Mutating a minibinder against a Roseobacteraceae cupredoxin domain-containing protein

The target is a cupredoxin domain-containing protein from Roseobacteraceae: MRKLTDTINRRVFGALLGAKLGVLATGASAYTRSLNQRSQAHTVTIKRFRFVPEHLEIKVGDIVEWVNEDNAPHTATEDNVVWDTGNLEKSEWAQIEFKEAATYNYICAYHPHMKGTLTVLA

The starting binder is: RPLPLRPSQRAMANFFRYWGEKNGVPASAVEAFIEQAVREDAGEEDPNEAEYRAFLRLERLAQ

Predicted starting complex, target first:
């Protein structure tokens, strides 16, 4: 069973950038296919005690960054705690890479009415 | 006599106690605040907004 929480890093060097799409230029088909398999980064903003966007779809290998814009601390904690950003004070952020297809429901551990969903597509 | 808190209300109350203590709000003021916030939550159709507005009021008490 693979765990995703070991990829949390508050001090991650710059975000990983997503693959390019229809920019397949030339005989780089295999190369472009490799680039298209590169992770993309997505941002969930935490503000006014909400996750924005509340529902997010990503692909296996993508990275999600939660950024807290509230003065109150928050977390993004999966319902069974298979992953957790930990405590995010104002302006703090955390990144998690998702390596398996799944659908997750998550909350803020301080404020359980704050709910989000994350769908990781194969 | 107040009813027992629901699990989500307990989490909110615990957060307000933690934050209030950290930010210098007297414990008695925090407890009175929680009681009022729980009453307001029972009537709210948007609980996220209710919690956010309650936090703004608690933040004001710390100033």
């Amino acid at each position: 069973m693979r765990k995703l929480t070991d990829t949390i890093n508050r001090r991650v060097f710059g975000a990983l950038l997503g693959a390019k799409l229809g920019v397949l230029a030339t005989g780089a088909s295999a190369y472009t296919r490799s680039l298209n398999q590169r992770s993309q980064a997505h941002t969930v903003t935490i503000k006014r005690f909400r996750f924005v966007p509340e529902h997010l779809e990503i692909k296996v290998g993508d990275i999600v960054e939660w950024v807290n814009e509230d003065n109150a601390p928050h977390t993004a904690t999966e319902d069974n705690v298979v992953w957790d950003t930990g405590n995010l004070e104002k302006s703090e952020w955390a990144q998690i890479e998702f390596k398996e297809a799944a659908t997750y429901n998550y909350i803020c551990a301080y404020h359980p009415h704050m709910k989000g969903t994350l769908t990781v597509l194969a | 006599r107040p009813l027992p808190l629901r699990p989500s209300q307990r989490a909110m109350a615990n957060f307000f106690r933690y934050w209030g203590e950290k930010n210098g709000v007297p414990a008695s003021a925090v407890e009175a605040f929680i009681e009022q916030a729980v009453r307001e939550d029972a009537g709210e159709e948007d609980p996220n907004e209710a919690e956010y507005r309650a936090f703004l009021r608690l933040e004001r008490l710390a100033q």

All structures and binding effects here come from computation, and none has been checked by experiment.

The first step combines F15K, P47K and E59S, and the modelled interface deteriorates sharply, leaving no reliable pose. In the starting binder, F15 on helix 1 lies against target P73, Y110 and H111, while on helix 3 P47 touches target H113 and E59 hydrogen-bonds to target N71. Putting a charge on the ring-rich patch under F15 is a plausible cause, though any of the three mutations could contribute.

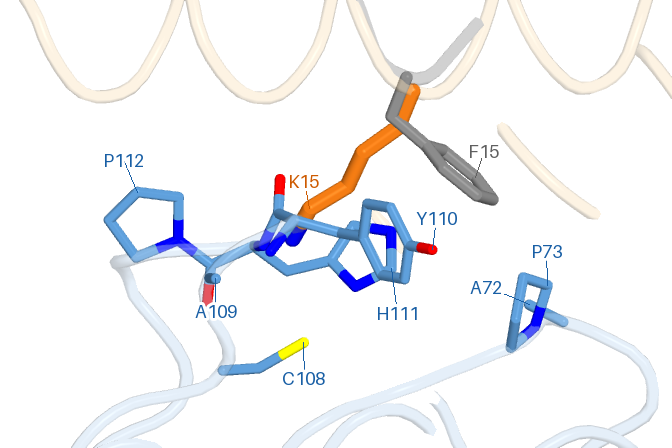
F15K overlaid on the earlier pose near target P73, Y110 and H111, with the old side chain gray, the new one orange and target residues blue. Only one of the repeated predictions is pictured each time, with dashes for its possible hydrogen bonds; only those that persist from model to model count as bonds in the text.

Next, P47H on the starting design is predicted to be helpful. Histidine keeps proline's contact with target H113, and binder F15 now also reaches target A72. A small adjustment in how the binder sits may account for the gain. This becomes the best design so far.

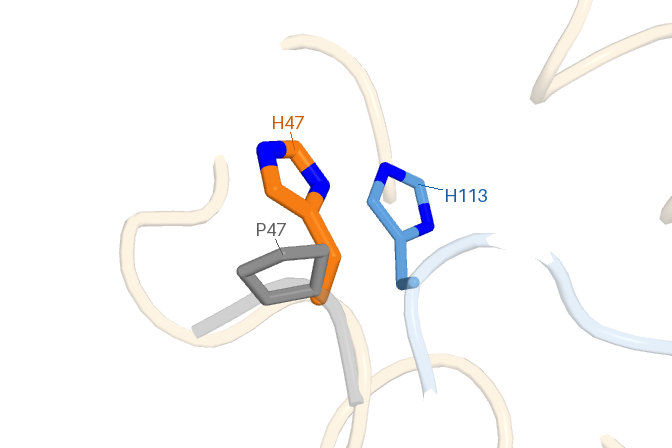
P47H beside target H113.

D41A, E51L and F55W together are expected to hurt badly, and the binder cannot be placed with confidence. D41 is a loop residue with no steady target contact, but E51 rests on target F49 and H111, and F55 on target F49, N71 and A72. Tryptophan may fit that site poorly, or the loss of E51's polar end may matter.

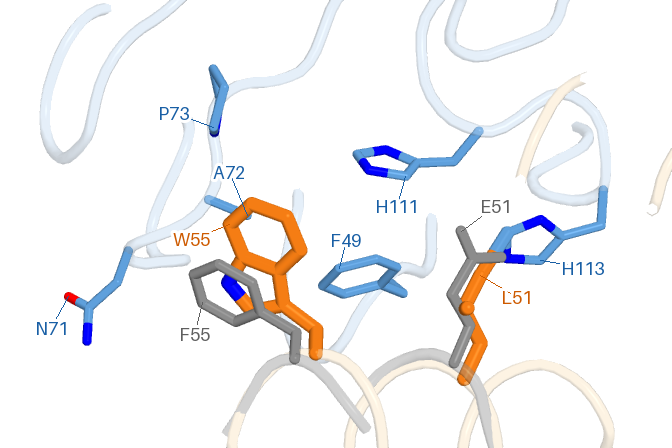
F55W and E51L among target F49, N71, A72, H111 and H113.

With A11N, E49K and F55L, the predicted effect is strongly negative, and no dependable pose emerges. The small A11 side chain sits against target P112, where asparagine would add polar bulk. Binder E49 forms a salt bridge with target R48, so lysine would turn attraction into repulsion. F55 also loses its ring, giving a third possible cause.

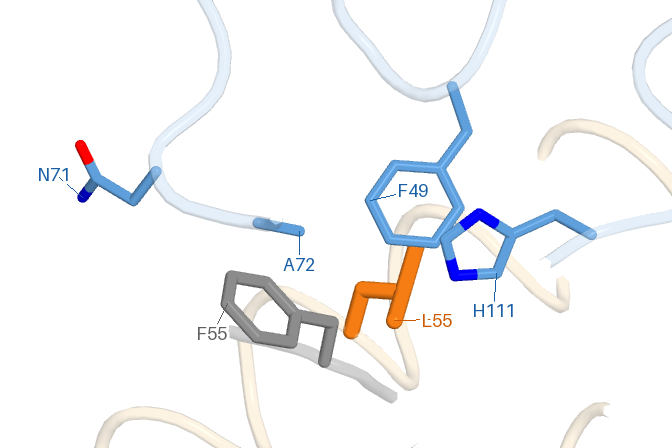
F55L overlaid on the earlier pose near target F49, N71 and A72.

The combination of N14R, Y52F and E59W outperforms the best design so far in silico and replaces it. Position 14 has no steady target contact before or after. F52 keeps tyrosine's packing on target R48 and F49 and adds D70, while W59 gives up glutamate's hydrogen bond to target N71 but still lies against it. Binder H47 and N48 lose, respectively, their packing and backbone hydrogen bond with target H113. Better nonpolar coverage may outweigh these losses, but no single mutation can be credited.

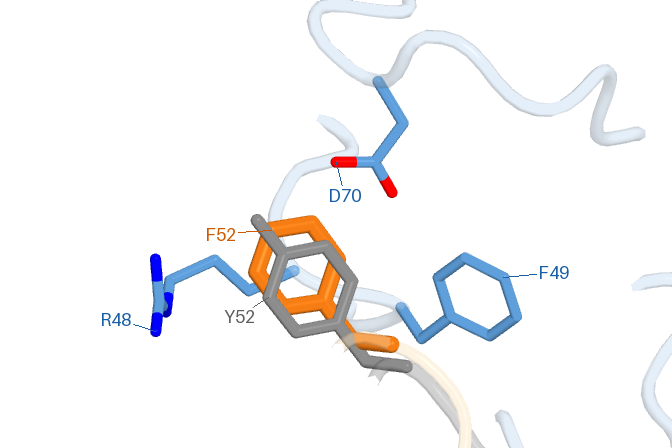
Y52F with target R48, F49 and D70.

F55L alone is predicted to be very harmful, with no credible pose remaining. Leucine is still hydrophobic, so the surface formed by target F49, N71 and A72 seems to need the particular reach and flat shape of phenylalanine.

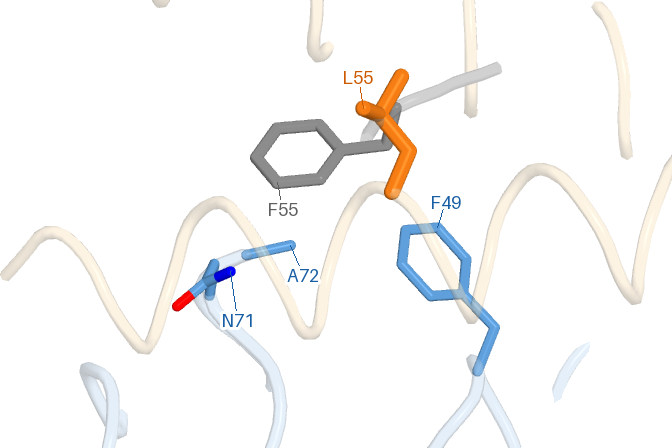
F55L placed on the earlier pose beside target F49, N71 and A72.

Pairing F33L with H47M makes the modelled interface much worse and leaves the binder's position uncertain. F33, on helix 2, has no steady target contact, and H47 by now only grazes target H113. The contacts offer little explanation.

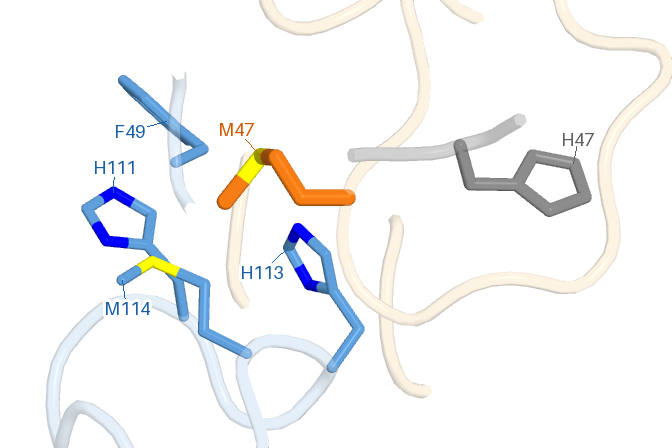
H47M overlaid on the earlier pose near target F49, H111, H113 and M114.

Y18R with R53M underperforms heavily in silico, yielding no trustworthy pose. Binder Y18 packs on target Y110, and arginine would replace that aromatic pairing with a flexible, charged chain. R53M should relieve the like-charge approach to target R48, which makes position 18 the likelier culprit, although neither is tested alone.

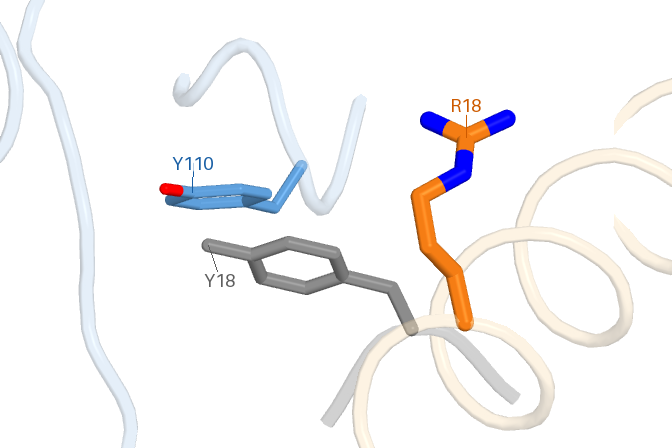
Y18R superposed on the earlier pose beside target Y110.

On its own, H47M is expected to hurt severely, again without a reliable pose, so the earlier loss does not require F33L. Histidine's faint contact with target H113 does not explain this. The residue may influence the start of helix 3, but that is conjecture.

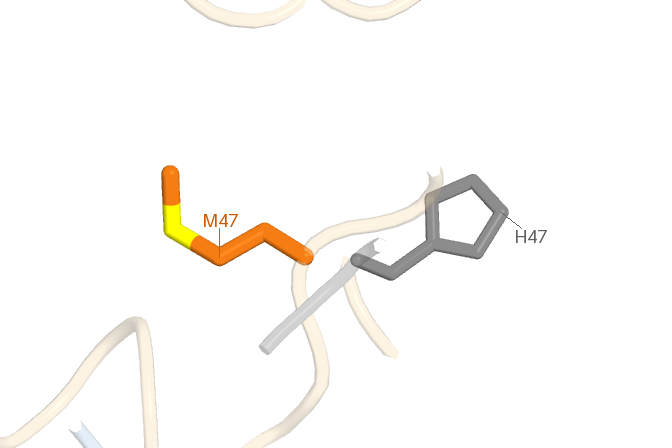
H47M on the earlier pose, with no target residue close enough to draw.

For E51I, F52G and F55I, the predicted effect is very unfavorable, and the model finds no convincing placement. All three original residues pack on target F49, and E51 also hydrogen-bonds to target H113. The mutations remove two rings and that polar group, and glycine and branched isoleucine may also weaken the helix.

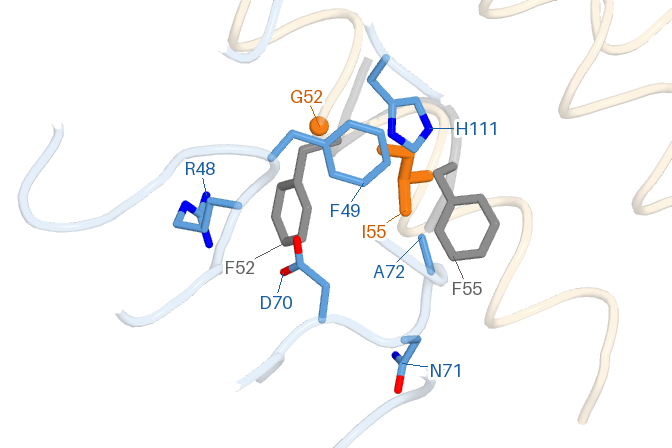
F55I and F52G overlaid on the earlier pose near target R48, F49, D70, N71 and A72.

N48E with F52Y is predicted to do substantial harm, and the pose is no longer well defined. Binder N48 hydrogen-bonds to the backbone of target F49 and packs against target R50 and H113. Glutamate is longer and cannot donate a hydrogen bond. Since tyrosine at 52 was compatible with the earlier designs, N48E is the stronger suspect.

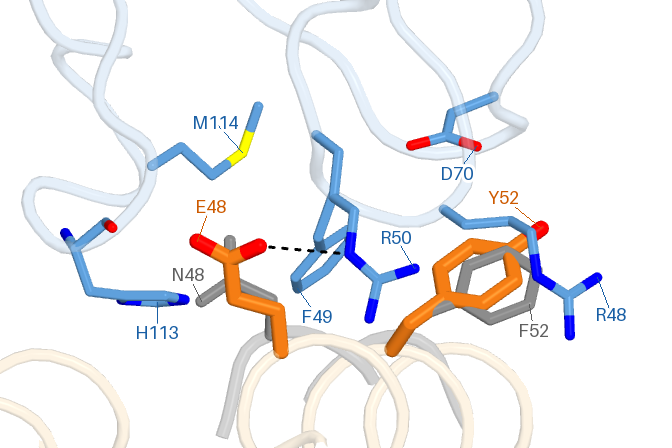
N48E and F52Y near target R48, F49, R50, D70 and H113.

Under F15R, F52Y and F55L, the modelled interface deteriorates drastically, with no secure pose. F55L alone already does that, so the other two are hard to judge. Arginine would, however, bring a charge to where F15 covers target A72, P73, Y110 and H111.

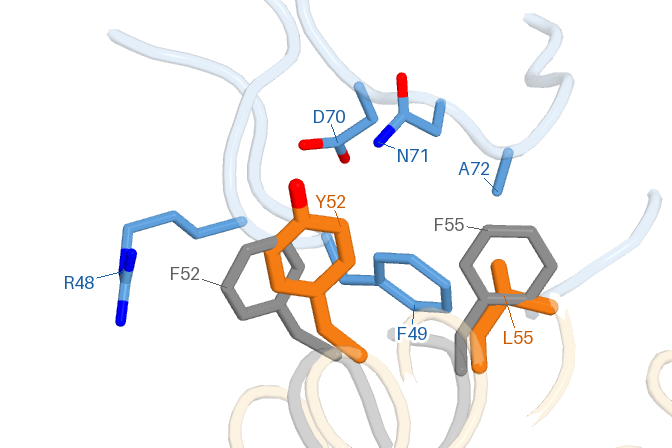
F52Y and F55L laid onto the earlier pose near target R48, F49, N71 and A72.

F15Y, E51Y and F52Y together underperform by a wide margin in silico and give no reliable placement. Positions 15 and 52 keep their rings but gain hydroxyls, which may be awkward to bury. At 51, a bulky ring replaces the glutamate that hydrogen-bonds to target H113 and could crowd target F49. These effects cannot be separated.

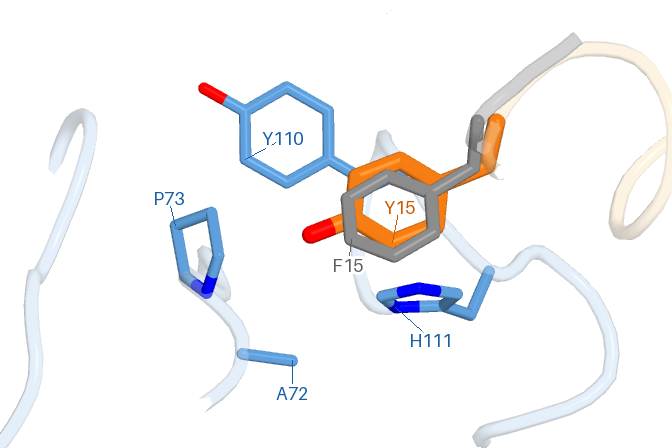
F15Y with target A72, P73, Y110 and H111.

A42P with L56E is expected to help, and both are carried forward. L56 only brushes target N71, whereas E56 hydrogen-bonds to it, a carboxylate being a natural partner for the asparagine amide. Position 42 makes no steady target contact either way, though proline could stiffen its loop. Either mutation may supply the gain, which comes despite the loss of the salt bridge between binder D46 and target R50.

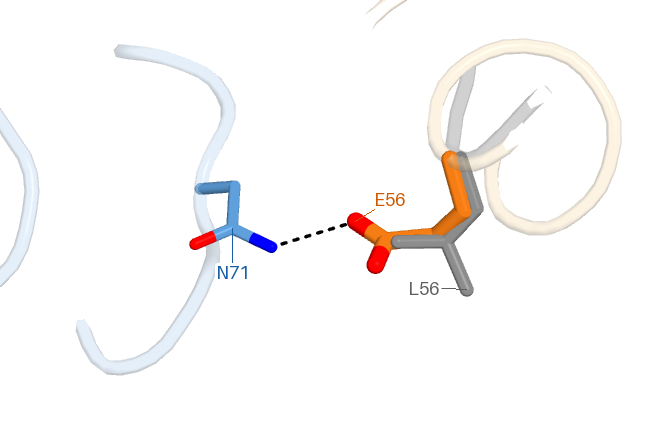
L56E beside target N71.

Tried in this new background, F55L again has a strongly negative predicted effect. This time there is a pose to inspect: leucine still touches target F49 and A72 but no longer N71. That supports the inference that it is too short to cover the site.

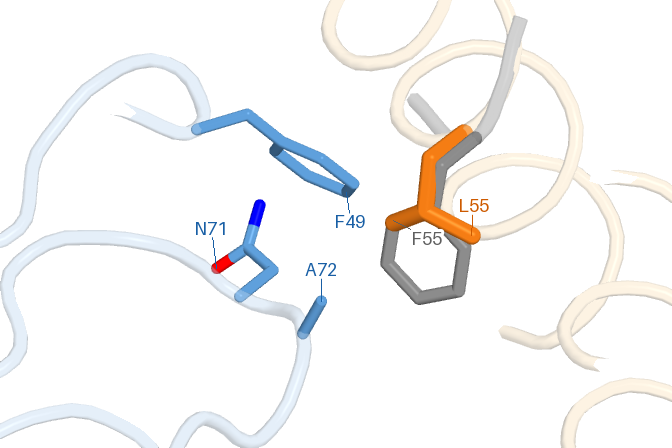
F55L with target F49, N71 and A72.

E49Q with F55L is predicted to be highly harmful and leaves no dependable pose. Glutamine removes the charge that pairs binder position 49 with target R48. That may add to the damage, but F55L is enough to explain a large loss.

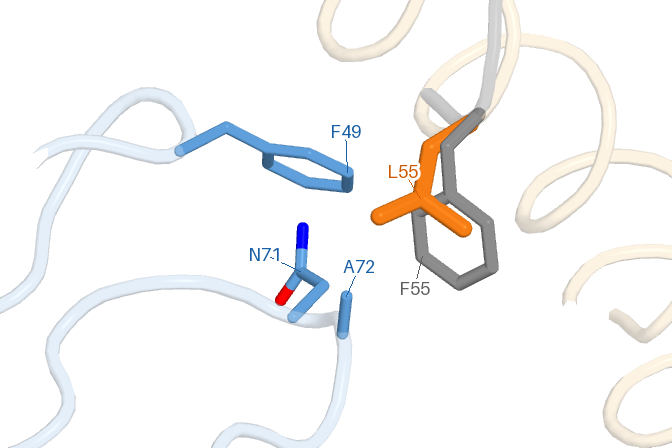
F55L overlaid on the earlier pose next to target F49, N71 and A72.

The best design overall carries N14R, A42P, P47H, Y52F, L56E and E59W. It far outperforms the start in silico and has a confidently modelled interface.

Its sequence is: RPLPLRPSQRAMARFFRYWGEKNGVPASAVEAFIEQAVREDPGEEDHNEAEFRAFERLWRLAQ

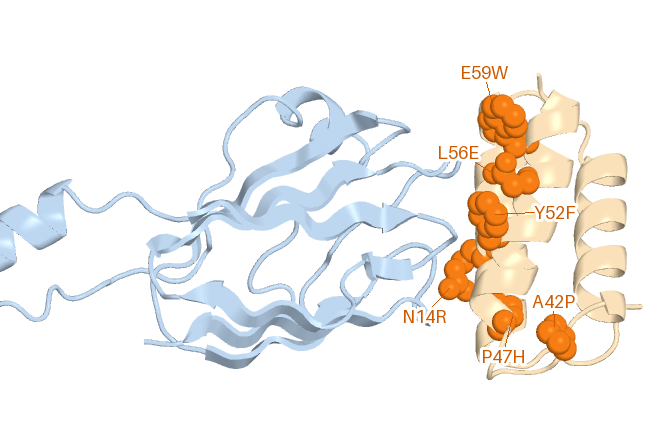
The final complex, with the target pale blue, the binder pale orange and side chains that differ from the start as orange spheres.

Against this mostly loop-built site, the predictions favor aromatic packing from two helices with polar partners alongside. On binder helix 3, the clearest preference is phenylalanine at 55, spanning target F49, N71 and A72. Next to it, the favored design has F52 over target R48, F49 and D70, and a hydrogen-bonding E56 and a broad W59 at target N71. On helix 1, F15 and Y18 cover the patch around target Y110, W19 rests on target P73, and small residues, S8 and A11, meet target H113 and P112.

The predictions also favor keeping binder H47, for unclear reasons, along with N48 against target H113 and E51 against target F49. Salt bridges run from binder E49 to target R48 and from binder K22 to target E89. The mutations most clearly worth avoiding are F55L and H47M, each predicted to be very harmful alone. Charged or hydroxyl-bearing replacements at 15, arginine at 18, glutamate at 48, hydrophobic residues at 51 and loss of the acid at 49 also look risky, though that evidence comes only from combined mutations.